Shaping a minibinder for a Geobacter response regulator

The target is a response regulator from Geobacter sp., or possibly one domain of it.

Target sequence: MYGVEARDKMYSSETQPECGDFLFVTERKLCTELEEFFTQENLKVARVESGKEALAAIEAEPWTIMVADAQLPDIDGVELTRSALAKRPDMYVVLGDSEPPVIDLCDKAGLAGVMGIVNTPYNPDELFTLLWFVMELRQQF

Starting binder, 79 residues: QRRRFFSKRRRRRRRRRLVRRLVHVLLEAANDSSDDEDETVDVVEVLVRFLRDTGDIDPSTLFRLVWTFVAVDERSRRR

The site of interest includes the target helix running from D125 to Q140, along with nearby strands, loops and helices. The structures here are computed, and every effect on binding comes from calculation rather than experiment.

Each step mutates the reference, meaning the best binder so far. At first this is the starting design, which has no reliable predicted position on the target.

Q: F69, in the binder's third helix, has no assignable target partner. Would the F69Y variant be predicted to bind better or worse than the reference?

A: Worse. Tyrosine adds a hydroxyl to the ring, but the binder's placement stays uncertain, so no contact explains the result.

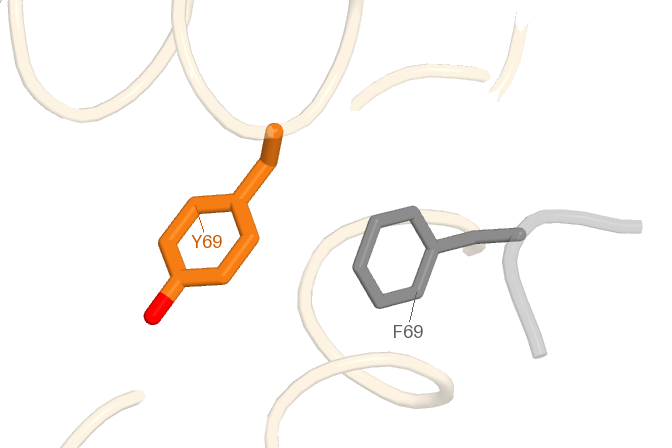
F69Y, with the old side chain gray and the new one orange; target residues, blue in close-ups, are too distant to be drawn here. The close-ups each come from a single predicted structure, whose polar contacts are dashed; the discussion ignores those that don't recur across predictions.

Q: L26 in the binder's first helix and R79 in its terminal loop also lack defined partners. Could L26M with R79K give a tighter hold?

A: No, the predicted hold is looser. Both swaps are conservative, and without a settled pose the cause is unclear.

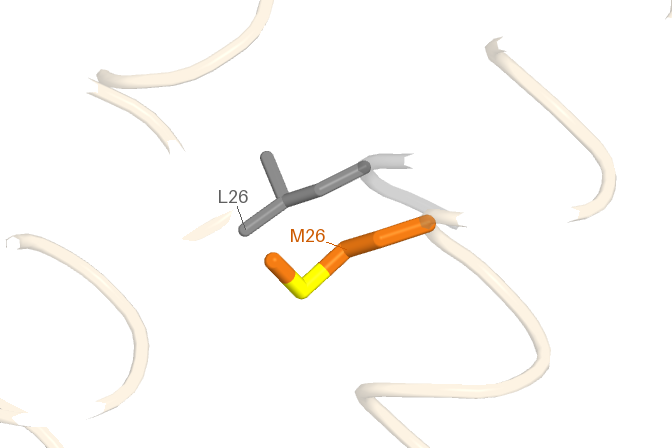
L26M, with no target residue near enough to draw.

Q: D56E lengthens an acidic loop residue, and T68S removes a methyl group in the third helix. Neither original residue has dependable contacts. Is the pair a gain or a loss, in your view?

A: Seemingly a loss for predicted binding. The variant cannot be placed reliably either, which leaves the reason open.

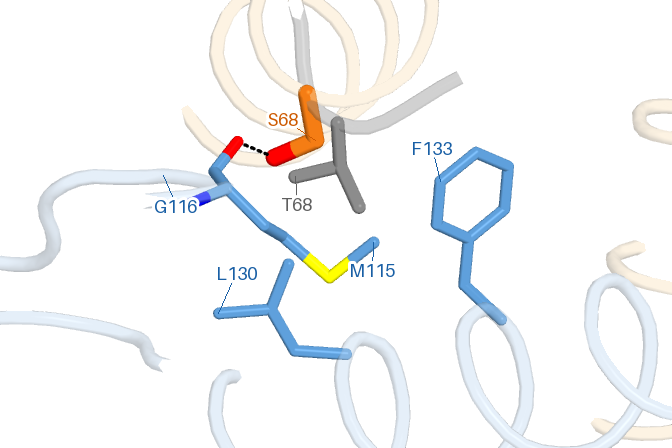
T68S with target M115, G116, L130 and F133.

Q: A71R, V72A and S76E alter third-helix residues whose partners are undetermined, adding two charges and shrinking a nonpolar side chain. Would this variant bind better or worse?

A: Worse, by prediction. No trustworthy interface emerges to explain why, and the starting design remains the reference.

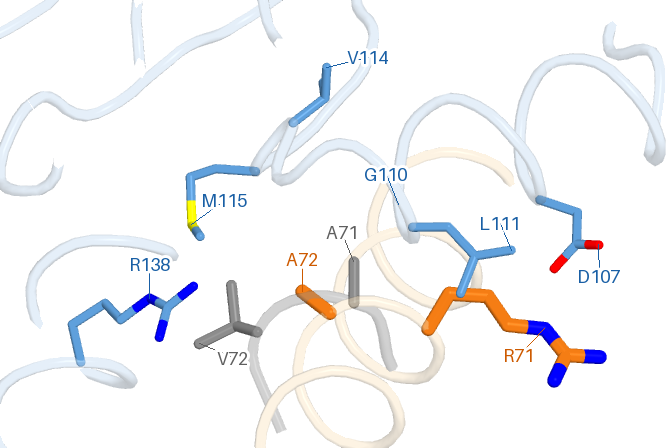
V72A and A71R with target D107, G110, L111, V114, M115 and R138.

Q: F6, early in the binder's first helix, has no established contact. Could F6V, trading its ring for a small branched side chain, tighten the hold?

A: Yes, the predicted hold is far tighter, and F6V is carried forward. The binder now has a defined pose, with its first and third helices against the target. V6 itself makes no lasting target contact, so the benefit is probably indirect, perhaps through how the first helix settles.

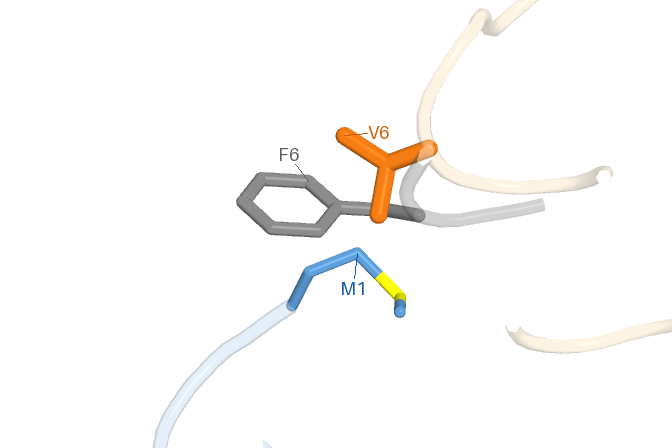
F6V with target M1.

Q: In the first helix, binder R15 hydrogen-bonds to target T129 and lies against W132. Would you call R15M a gain or a loss?

A: Seemingly neither; predicted binding is a wash, and R15 stays. Methionine rests on target T129 without the hydrogen bond or the W132 contact, and binder T61 loses touch with T129. The new nonpolar contact may roughly offset these losses.

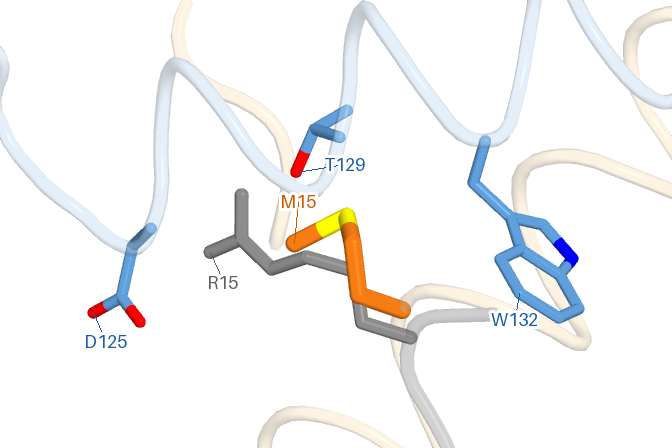
R15M with target D125, T129 and W132.

Q: Binder L26 leans on target F133 from the first helix, while binder L65 meets target T129, L130 and F133 from the third. Would L26Q with L65Q bind better or worse?

A: Far worse in the prediction, and the defined pose disappears. Polar amides probably suit this largely hydrophobic patch poorly, though this step cannot divide the blame between them.

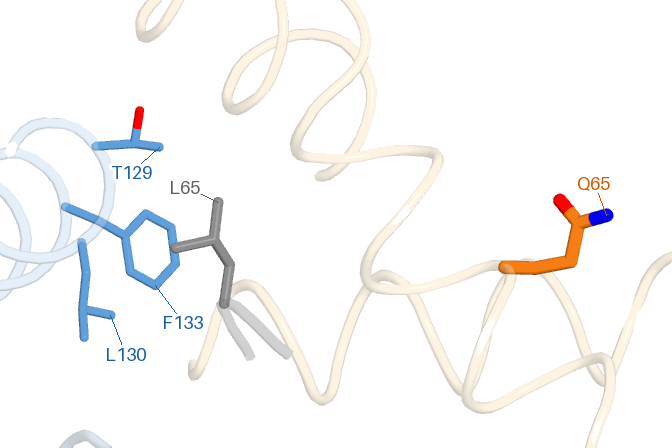
L65Q with target T129, L130 and F133.

Q: Binder R64, in the third helix, touches target I117 and V118, hydrogen-bonds to N119 and the I117 backbone, and forms a salt bridge with E126. Could R64K give a tighter hold?

A: Yes, the computed hold is tighter, and R64K joins the reference. Lysine keeps the N119 hydrogen bond and the salt bridge and nestles against E126, while giving up I117 and V118. Its more compact charged group may fit these polar partners more comfortably.

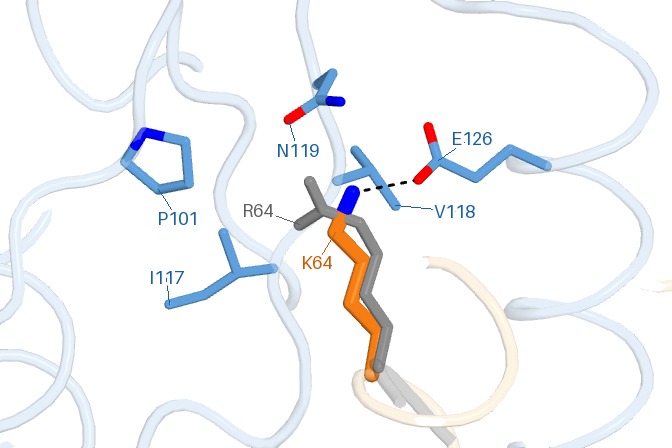
R64K with target P101, I117, V118, N119 and E126.

Q: Binder V23, in the first helix, contacts target F133, E136 and L137. Binder D58, in a loop, has no regular partner, and binder V72, in the third helix, sits among target Y92, M115, L137 and F141. Do V23A, D58T and V72I add up to a gain or a loss?

A: Seemingly a gain in predicted binding, and all three are kept. A23 retains its partners, T58 stays off the target, and I72 reaches target V134 as well as its earlier neighbours. Binder L27 gains contact with target L137, while binder V19, L26 and T61 ease away from target W132, F133 and T129, respectively. Isoleucine may fill the hydrophobic hollow more completely, but no mutation can be credited alone.

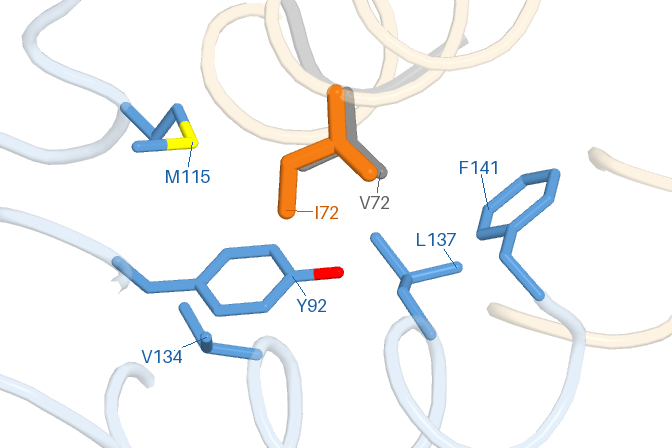
V72I with target Y92, M115, V134, L137 and F141.

Q: Binder L26, in the first helix, now only grazes target F133. Would L26Y bind better or worse?

A: Far worse, as modelled, with no reliable pose left. Losing so light a contact hardly explains this. The bulky ring may crowd the interface or disturb the packing between the binder's own helices.

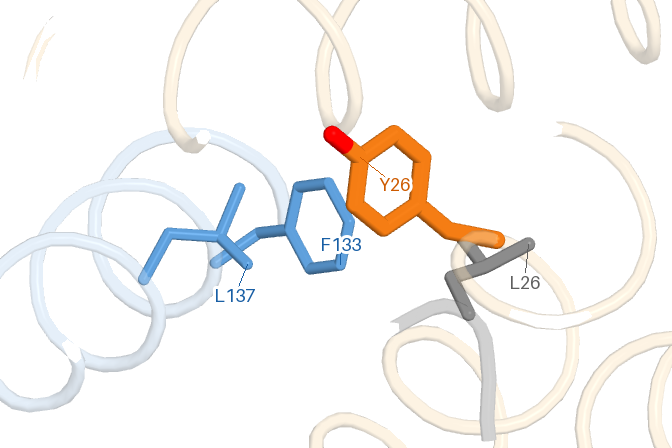
L26Y with target F133 and L137.

Q: Binder R16, in the first helix, forms a salt bridge with target E41 and rests on W132. In the third helix, T61 brushes target E126, and binder F69 presses on target F133 and L137. Could R16I, T61N and F69W tighten the hold?

A: No, the predicted hold is far looser, and the placement becomes uncertain. Removing a charge pair or forcing a larger ring against the target helix could each be responsible.

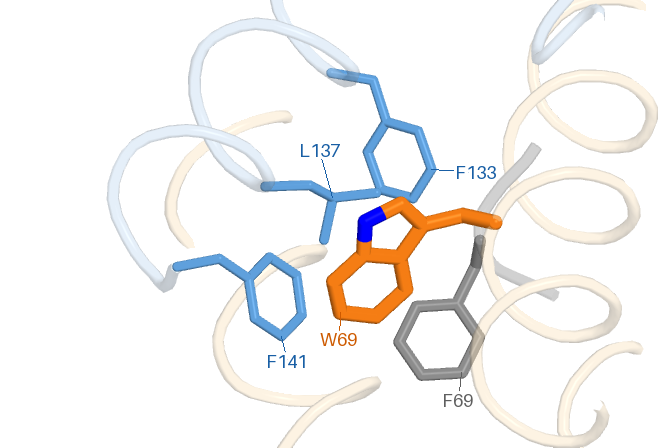
F69W with target F133, L137 and F141.

Q: Along the binder's third helix, K64 pairs with target E126, and W67 covers target C106, G110 and V114 through I117. Binder T68 hydrogen-bonds to the backbone of target M115 and touches M115, L130 and F133. Would you judge K64F, W67S and T68W together a gain or a loss?

A: Seemingly a large loss for computed binding, and no dependable pose survives. The mutations remove a charge, strip away a broad aromatic surface and put bulk where a small hydrogen-bonding residue sits. Any of these could matter.

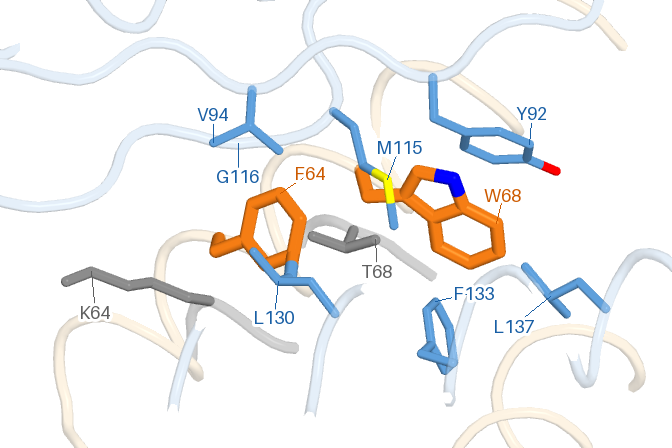
K64F and T68W with target Y92, V94, M115, G116, L130, F133 and L137.

Q: Binder L65, in the third helix, still lies against target T129, L130 and F133. Would L65Q alone bind better or worse than the reference?

A: Far worse, the prediction says, and again the binder cannot be placed. In this reference, the mutation does that without L26Q. Glutamine is close to leucine in size, so the likely trouble is burying a polar group against nonpolar side chains.

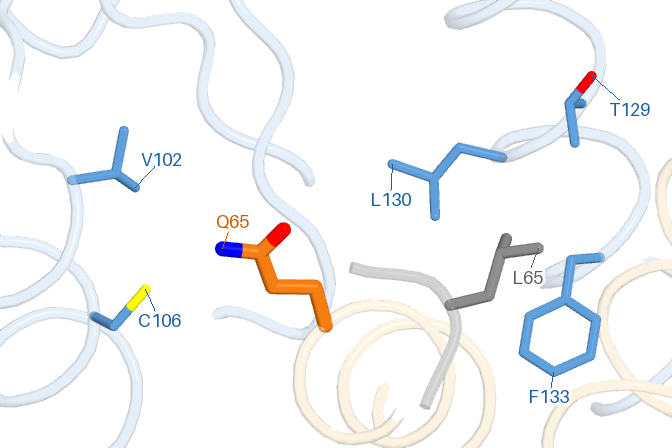
L65Q with target V102, C106, T129, L130 and F133.

Q: Late in the binder's third helix, D73 has no consistent partner, and S76 touches target F141. Could D73Y with S76A give a tighter hold?

A: Yes, a tighter hold is predicted, and both enter the reference. Y73 and A76 each contact target F141, although binder R12 slips off target F37. A less polar surround plausibly suits F141, and alanine may also steady the helix, but the two contributions are not separated.

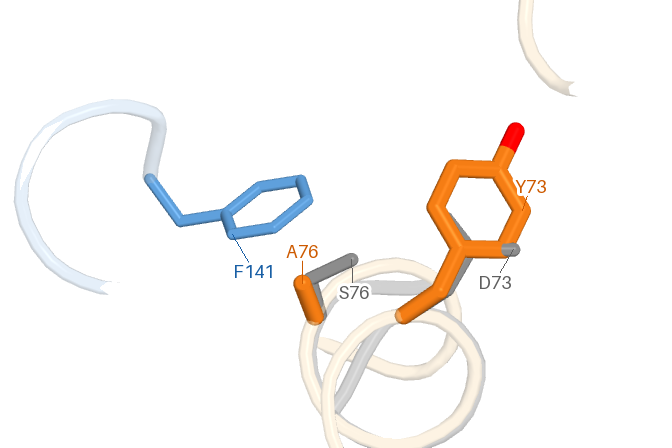
S76A and D73Y with target F141.

Q: Binder S7, in the first helix, makes no persistent target contact. Is S7G a gain or a loss, in your view?

A: Seemingly neither; modelled binding is about the same, so S7 stays. Glycine also finds no steady partner, and binder R12 regains target F37. That contact appears to count for little.

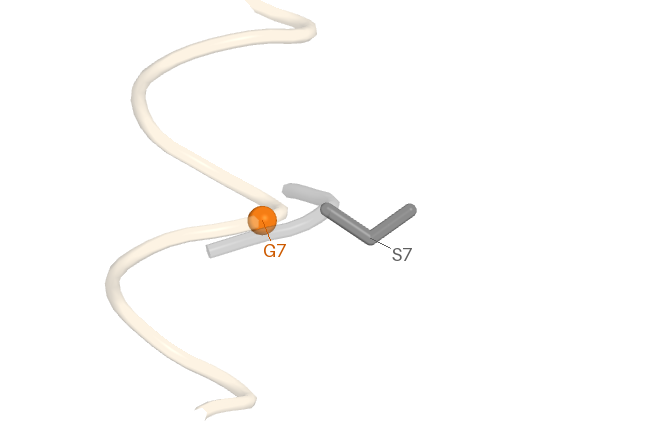
S7G, with no target residue close enough to show.

Q: In the third helix, binder Y73 rests on target F141. Binder R75 hydrogen-bonds to the backbone of target P89, D90 and M91 and lies along Y92 and M115. Would Y73W with R75M bind better or worse?

A: Worse in the calculation, so the reference stands. W73 still meets target F141, but M75 keeps only target M115. Binder A71 and I72 lose target M115 and V134, respectively, while binder K64 gains packing with target I117, V118 and E126. Methionine's side chain cannot donate hydrogen bonds to the loop, which is a likely cause, though Y73W may contribute.

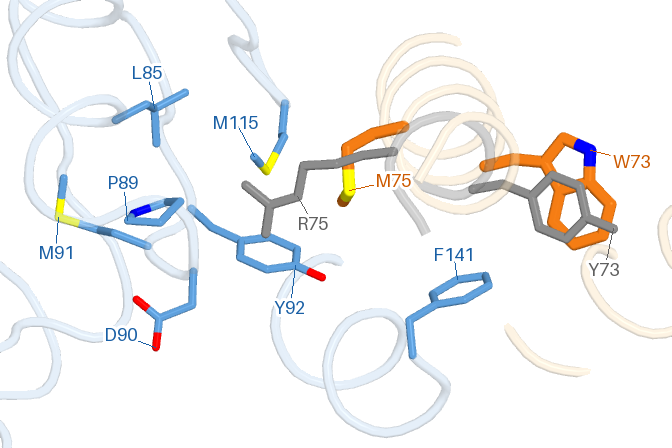
R75M and Y73W with target L85, P89, D90, M91, Y92, M115 and F141.

The best design overall carries F6V, V23A, D58T, R64K, V72I, D73Y and S76A. It is predicted to bind far better than the start, with a confidently modelled interface.

Final sequence: QRRRFVSKRRRRRRRRRLVRRLAHVLLEAANDSSDDEDETVDVVEVLVRFLRDTGDITPSTLFKLVWTFVAIYERARRR

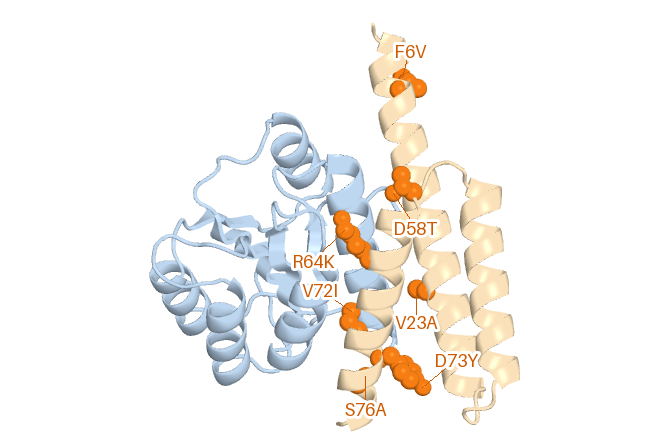
The final complex, with the target pale blue, the binder pale orange and the side chains that differ from the start as orange spheres.

The predictions favor a binder that lays two helices over the hydrophobic surface around target M115, L130, F133, L137 and F141. The third helix supplies nonpolar L65 and I72, aromatic W67 and F69, and small, hydrogen-bonding T68, with Y73 and A76 against target F141. The first helix adds nonpolar V19, L22, A23 and L27.

Around this core, the favored design makes polar links. Binder K64 meets target N119 and E126, and binder R75 grips the backbone of target P89 to M91. Binder K8 and R12 pair with target E33, and binder R11 and R20 with target D125 and E136, respectively.

The predictions argue against glutamine at binder position 65 and tyrosine at 26. Less directly, since the mutations come in groups, they discourage shrinking W67, enlarging T68 or F69, and removing the charges at 16, 64 or 75. They also strongly favor valine over phenylalanine at binder position 6, so a residue with no lasting target contact can still deserve attention.